Tuning a nanobody against dihydropteroate synthase

The target is dihydropteroate synthase from an unclassified Methanothrix, possibly just one domain: MGVGEGGSRALGGKGSFRTLAVRGLTSMEAIVIKQEMLARGGDAAIPMGALRCDPGEMEILILGTLTQIQGLIKNLMGQPFQLPAVARAIGEALERLEDPKRYW

The starting binder is a nanobody: QVQLQESGGGLVQAGGSLRLSCKASGILSPGDVMTWYRQAPGKERELVALIGYDDDHGTVDSVKGRFTISRDNVQNTVYLEMNNLKPEDTAVYYCNALDIGFSASYWGQGTQVTVSS

Predicted structure:
Amino acid sequence: MGVGEGGSRALGGKGSFRTLAVRGLTSMEAIVIKQEMLARGGDAAIPMGALRCDPGEMEILILGTLTQIQGLIKNLMGQPFQLPAVARAIGEALERLEDPKRYW
Amino acid sequence: QVQLQESGGGLVQAGGSLRLSCKASGILSPGDVMTWYRQAPGKERELVALIGYDDDHGTVDSVKGRFTISRDNVQNTVYLEMNNLKPEDTAVYYCNALDIGFSASYWGQGTQVTVSS
């Protein structure tokens, strides 16, 4: 299960918009992430196969502010499957944007 | 615009059964994903089961074989049949509808399930 730093950063100071690609997800994992991002005012782009619970791995695109994604991370730590590992990988990807002078 | 109302929760002994219902007061399309989540005190909300397009469905491993999700599109209702209940199943159970066409998610207010040992 892997998370890549994907897309561009959306800039706007605190709570800057982020686009993160997440690979290696099952359909159920992709749906959970989308539902939890929507609950926080963000979104996730998921492939149509997730809606059919298709087998195999899929890639999704998480769309949200830093605050929204940090809330997602906390939520995923309590979820089943490999979602805690996904949460840790997302957190590590955010830390790789680790020039703190770019976060104010 | 969908409003969801859960019902069927209550107090039950370990080994017992309950059937939860989630009634939608708006229009659900066959393509919408319906999900049951649960939240125990002090824990994050966790997935339990989902049902999607053409009634394809799944459950998390911890409840596999004990819980069954189903949908009645005529009654606009999703069910969670819970058998062989265990104390660790104690939680507030929430229904969610994901309307993929509008990228919108709707939550119910929850129903309490308490399983006594």
């Amino acid at each position: 299960m892997g998370v890549g730093e994907g897309g561009s950063r959306a800039l706007g100071g605190k709570g800057s918009f982020r686009t993160l690609a997440v690979r290696g997800l099952t359909s159920m994992e992709a749906i959970v992430i989308k539902q939890e991002m929507l609950a926080r005012g963000g979104d996730a782009a998921i492939p149509m196969g997730a809606l059919r619970c298709d087998p195999g791995e899929m890639e999704i695109l998480i769309l949200g502010t830093l605050t929204q994604i940090q809330g997602l991370i906390k939520n995923l730590m309590g979820q089943p499957f490999q979602l805690p590992a996904v949460a840790r990988a997302i957190g590590e990807a955010l830390e790789r944007l680790e020039d703190p002078k770019r976060y104010w | 615009q969908v409003q969801l109302q859960e019902s069927g929760g209550g107090l039950v002994q370990a080994g017992g059964s309950l059937r939860l219902s989630c009634k939608a007061s708006g229009i659900l399309s066959p393509g919408d994903v319906m999900t049951w989540y649960r939240q125990a005190p002090g824990k994050e909300r966790e997935l339990v089961a989902l049902i999607g397009y053409d009634d394809d469905h799944g459950t998390v491993d911890s409840v596999k074989g004990r819980f069954t999700i189903s949908r009645d599109n005529v009654q606009n209702t999703v069910y969670l049949e819970m058998n062989n209940l265990k104390p660790e199943d104690t939680a507030v159970y929430y229904c969610n509808a994901l309307d993929i066409g509008f990228s919108a998610s709707y939550w119910g207010q929850g129903t309490q399930v308490t399983v006594s040992s």

The site centres on a target helix carrying M28, I31, K34, Q35, E36 and L38, with D43 and loop residues such as L51 and F81 nearby. At the start, the binder's L47 and L50 cover target M28, while its T35, Y37 and N96 hydrogen-bond to target Q35.

Numbering runs sequentially along each chain, without an antibody scheme. All structures and binding effects here are computed predictions, not experimental findings. Each candidate is built on and compared with the baseline, the best design so far.

Q: Does A104V, in the binder's CDR3 loop, help or harm binding?

A: It is predicted to help, and becomes the baseline. Alanine only grazes target L38, and valine has no lasting contact. Elsewhere, binder D54 gains a salt bridge to target R52, but binder R45 loses its bridge to target E36, and backbone hydrogen bonds disappear. These contacts do not explain the gain.

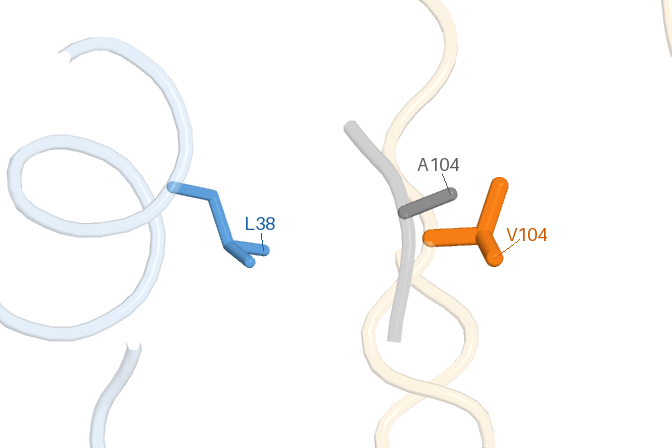
A104V beside target L38, with the old side chain gray, the new one orange and the target blue. The close-ups each come from a single predicted structure, whose polar contacts are dashed; only those that persist from model to model count as bonds in the text.

Q: What does G58A+N96S+S105D do to binding?

A: It enhances predicted binding, and all three mutations carry forward. In CDR2, position 58 still just brushes target M28. In CDR3, S96 and D105 keep their predecessors' hydrogen bonds to target Q35, and D105 also rests against target L38. The binder's R45 salt bridge returns. This candidate alone cannot assign the credit.

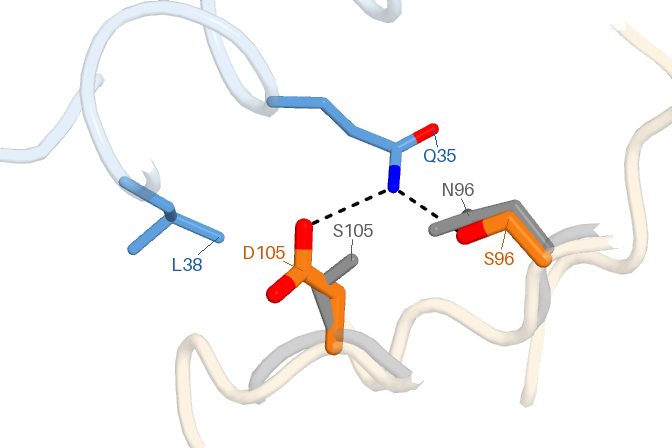
S105D and N96S with target Q35 and L38.

Q: True or false: D105Y would favor binding.

A: False; it is predicted to disfavor binding strongly. Aspartate bonds to target Q35 and touches L38, whereas the tyrosine candidate cannot be placed reliably. An aromatic ring may be too bulky here.

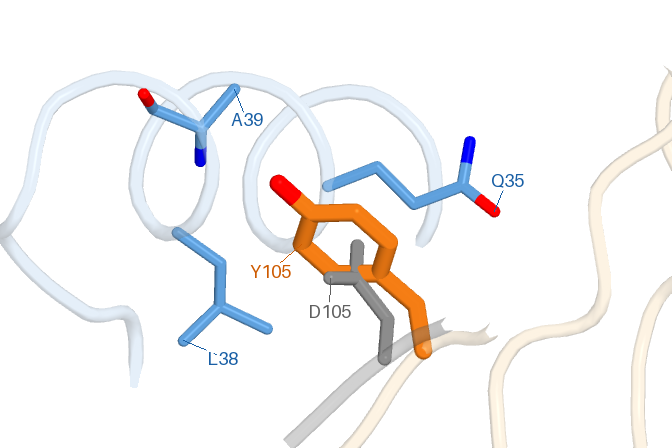
D105Y with target Q35, L38 and A39.

Q: Is D105N likely to gain or lose affinity?

A: It is expected to lose affinity. Asparagine still touches target L38, but its hydrogen bond goes to the backbone of target Q35. Since size hardly changes, aspartate's charge or hydrogen-bonding pattern probably matters.

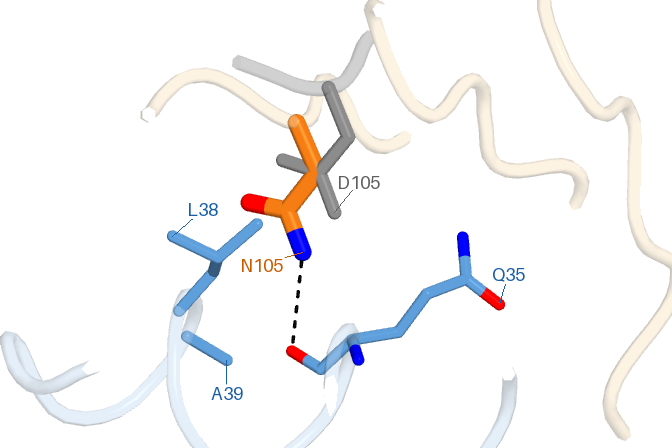
D105N with target Q35, L38 and A39.

Q: Does L98G, in CDR3, help or harm?

A: It greatly harms modelled binding. Leucine lies across target I31, K34 and Q35, and with glycine no convincing complex emerges. Removing the side chain probably sacrifices that packing and may loosen the loop.

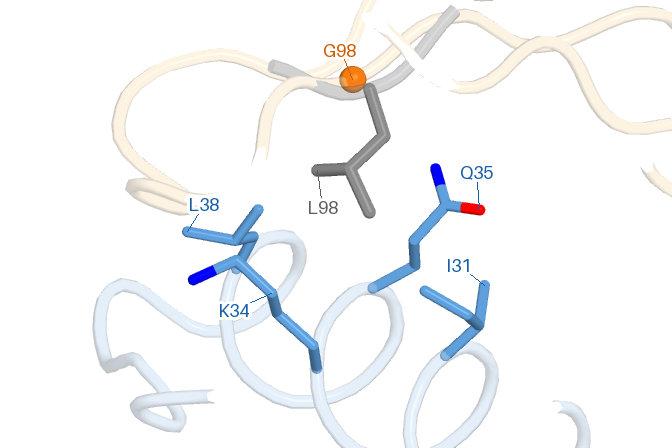
L98G overlaid on the baseline pose, with target I31, K34, Q35 and L38.

Q: How does T35Q, in the binder's CDR1, affect binding?

A: It severely impairs predicted binding. In the baseline, threonine only skims target I31 and Q35. Glutamine presses against target Q35, and binder I100 gains contact with target K34. Added contact does not explain a loss, though the longer side chain may crowd its neighbours.

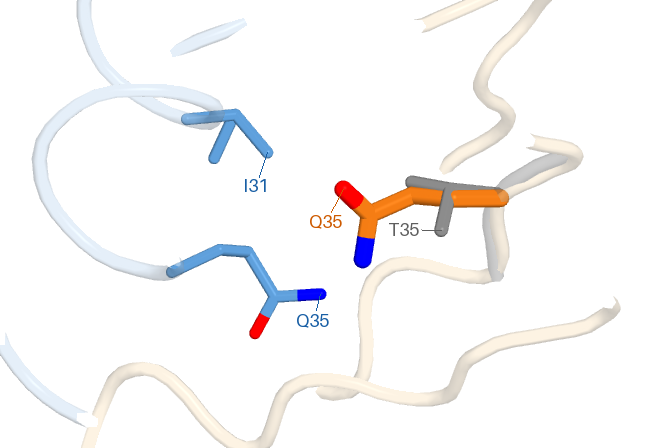
Binder T35Q with target I31 and Q35.

Q: True or false: L98I+I100V+S103D would favor binding.

A: False; the prediction is far worse. In the baseline, L98 lies on the helix, I100 lightly touches target I31, K34 and I46, and S103 hydrogen-bonds to target K34 and D43. The altered CDR3 yields no dependable binding arrangement. Aspartate might repel target D43, but no single mutation can be blamed.

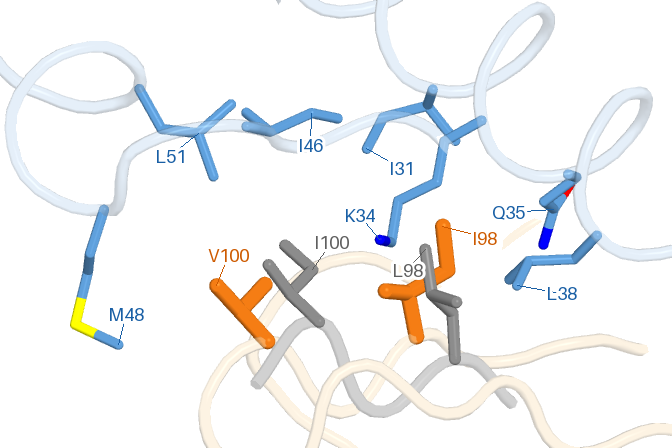
L98I and I100V with target residues including I31, K34, Q35 and I46.

Q: Should S96N gain or lose affinity?

A: It is predicted to lose affinity. Both residues hydrogen-bond to target Q35, but with asparagine back, binder D105 loses its own bond there. This reversal isolates a benefit of serine, perhaps that it leaves D105 room to reach the same partner.

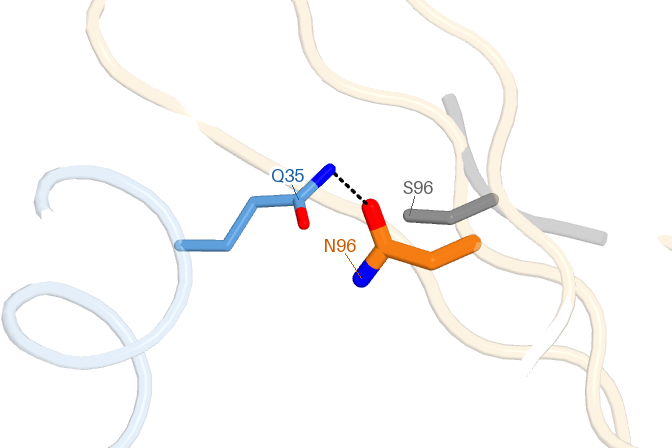
S96N with target Q35.

Q: Does S96Y help or harm?

A: It harms computed binding. Tyrosine leans on target Q35 without serine's hydrogen bond, and the binder shifts. Its R45 salt bridge, its D105 hydrogen bond and the contact of L98 with target I31 all go, again suggesting limited room at position 96.

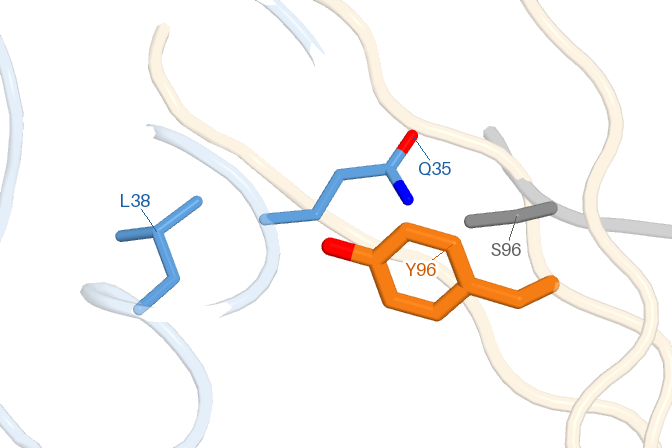
S96Y with target Q35 and L38.

Q: What does S96D+S103A+D105W do to binding?

A: It sharply impairs predicted binding. The replaced residues hydrogen-bond to target Q35, K34 and D43, and the candidate's placement becomes uncertain. A new charge, lost hydroxyls or a bulky ring could each contribute.

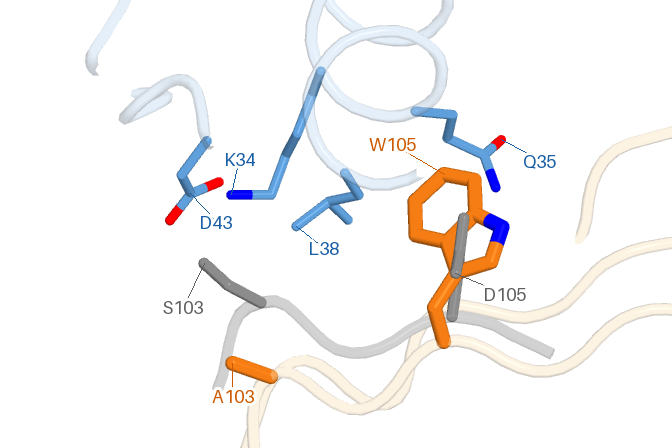
D105W and S103A overlaid on the baseline pose, with target K34, Q35, L38 and D43.

Q: True or false: L98F would favor binding.

A: False; modelled binding is much poorer. Leucine's fit against target I31, K34 and Q35 gives way to an unreliable complex. As glycine also fares badly, this spot seems to need a nonpolar side chain of leucine's size and shape.

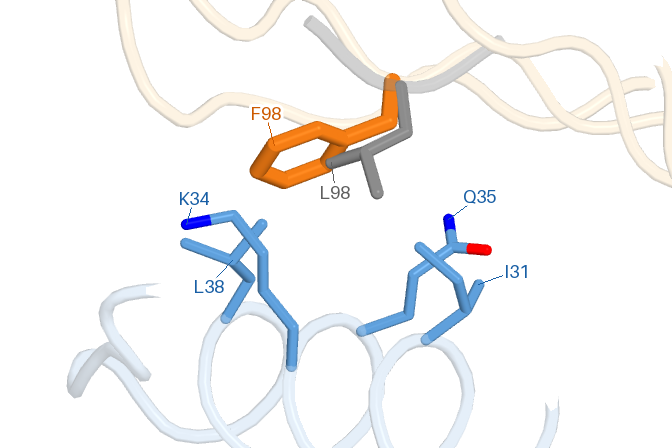
L98F overlaid on the baseline pose, with target I31, K34, Q35 and L38.

Q: Is D105A likely to gain or lose affinity?

A: A large loss is predicted. Alanine still touches target L38 but cannot hydrogen-bond to target Q35, and binder L98 slips off target I31. Contacts gained elsewhere, including binder V33 with target L51, apparently cannot replace the polar interaction.

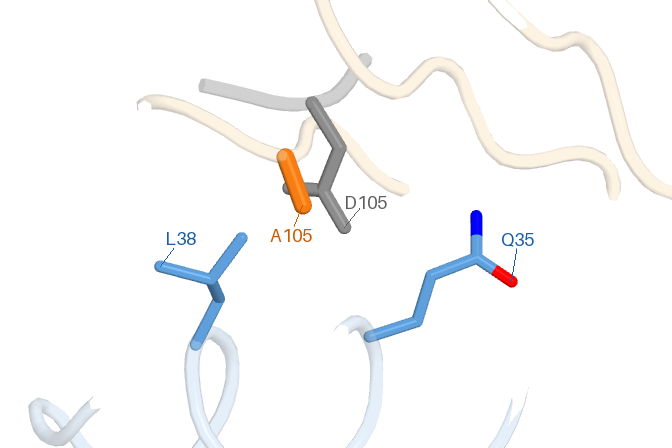
D105A with target Q35 and L38.

Q: Does L50F, in CDR2, help or harm?

A: It helps predicted binding and joins the baseline. Phenylalanine keeps leucine's contacts with target M28 and I31 and also reaches S27. Binder D56 gains contact with target R52 and a hydrogen bond to the C53 backbone, and binder I100 settles against target K34, although L98 loses target I31. The broader ring plausibly covers this largely nonpolar patch better.

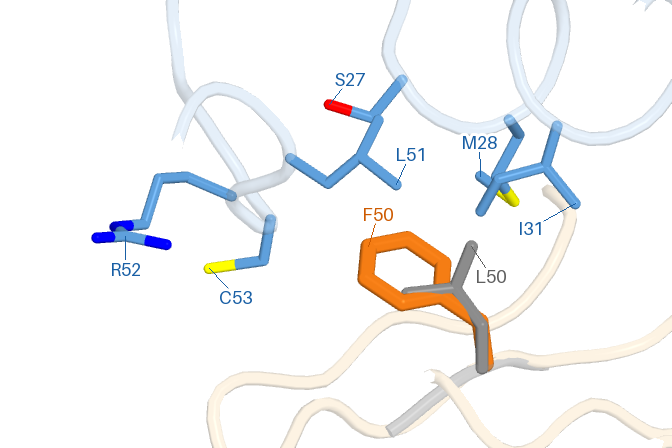
L50F with target S27, M28, I31, L51, R52 and C53.

Q: What does D105N do on this baseline?

A: It impairs predicted binding, this time heavily. Asparagine again keeps target L38 and bonds to the backbone of target Q35. Binder F50 also loses target S27 and I31, and binder D56 loses its hydrogen bond, which may explain the larger penalty.

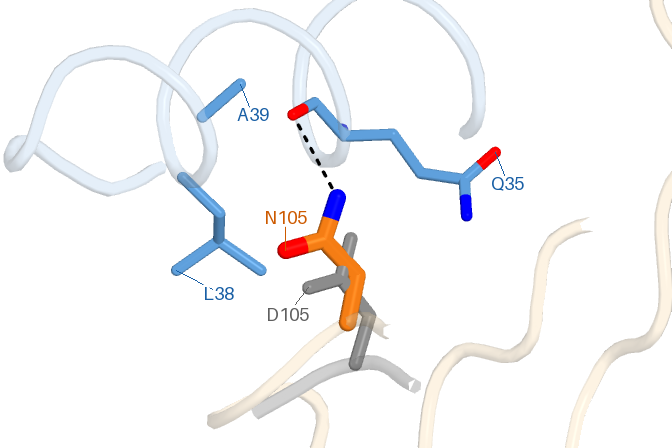
D105N with target Q35, L38 and A39.

Q: True or false: I100L, in CDR3, would favor binding.

A: False; computed binding is about the same, so isoleucine stays. Both side chains nestle against target K34, I46 and L51, suggesting that either shape suits this patch. Binder D56 loses its hold on target C53 at little apparent cost.

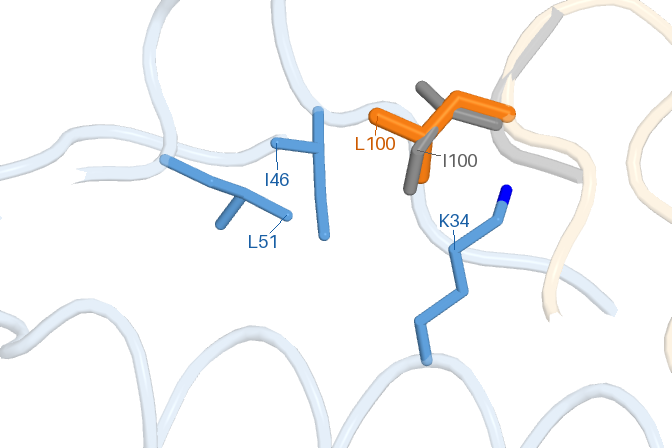
I100L with target K34, I46 and L51.

Q: Should F102L gain or lose affinity?

A: Probably neither; predicted affinity holds, and the baseline is unchanged. Neither side chain at this CDR3 position consistently touches the target.

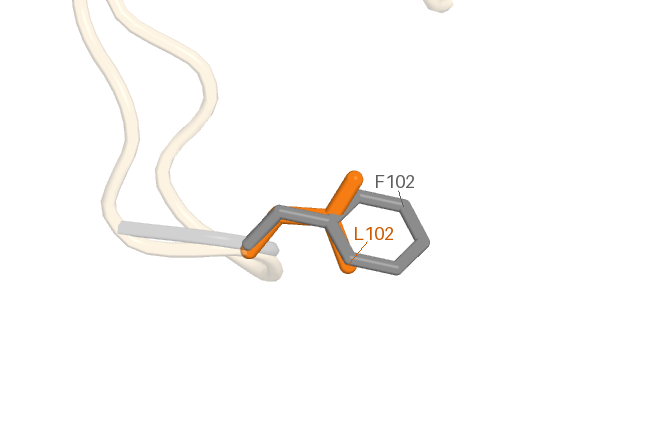
F102L, with no target residue close enough to draw.

The best design overall carries L50F+G58A+N96S+A104V+S105D. It has a confidently modelled interface and is predicted to bind far better than the start.

Its sequence is: QVQLQESGGGLVQAGGSLRLSCKASGILSPGDVMTWYRQAPGKERELVAFIGYDDDHATVDSVKGRFTISRDNVQNTVYLEMNNLKPEDTAVYYCSALDIGFSVDYWGQGTQVTVSS

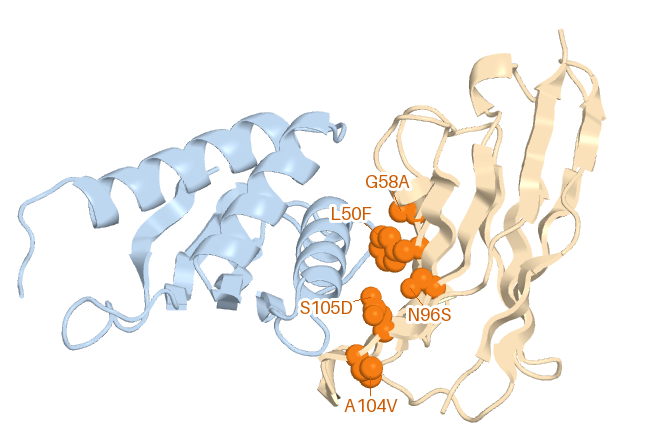
The final complex, with the target pale blue, the binder pale orange and side chains that differ from the start as orange spheres.

The predictions favor a binder that surrounds target Q35 with well-fitted hydrogen-bond partners: framework Y37, a small serine at 96 and aspartate at 105. Beside them, they favor leucine at 98 against target K34 and Q35, and phenylalanine at 50 over target S27, M28 and I31. Either isoleucine or leucine serves at 100, and valine is preferred to alanine at 104 for unclear reasons. Binder S103 bonds to target K34 and D43, and binder R45 pairs with target E36, though neither is tested alone.

The changes to avoid cluster around target Q35: glutamine at binder position 35, asparagine or tyrosine at 96, glycine or phenylalanine at 98, and alanine, asparagine or tyrosine at 105. In these models, an added aromatic ring pays off over target M28, while the region around target Q35 calls for closely matched size and polarity.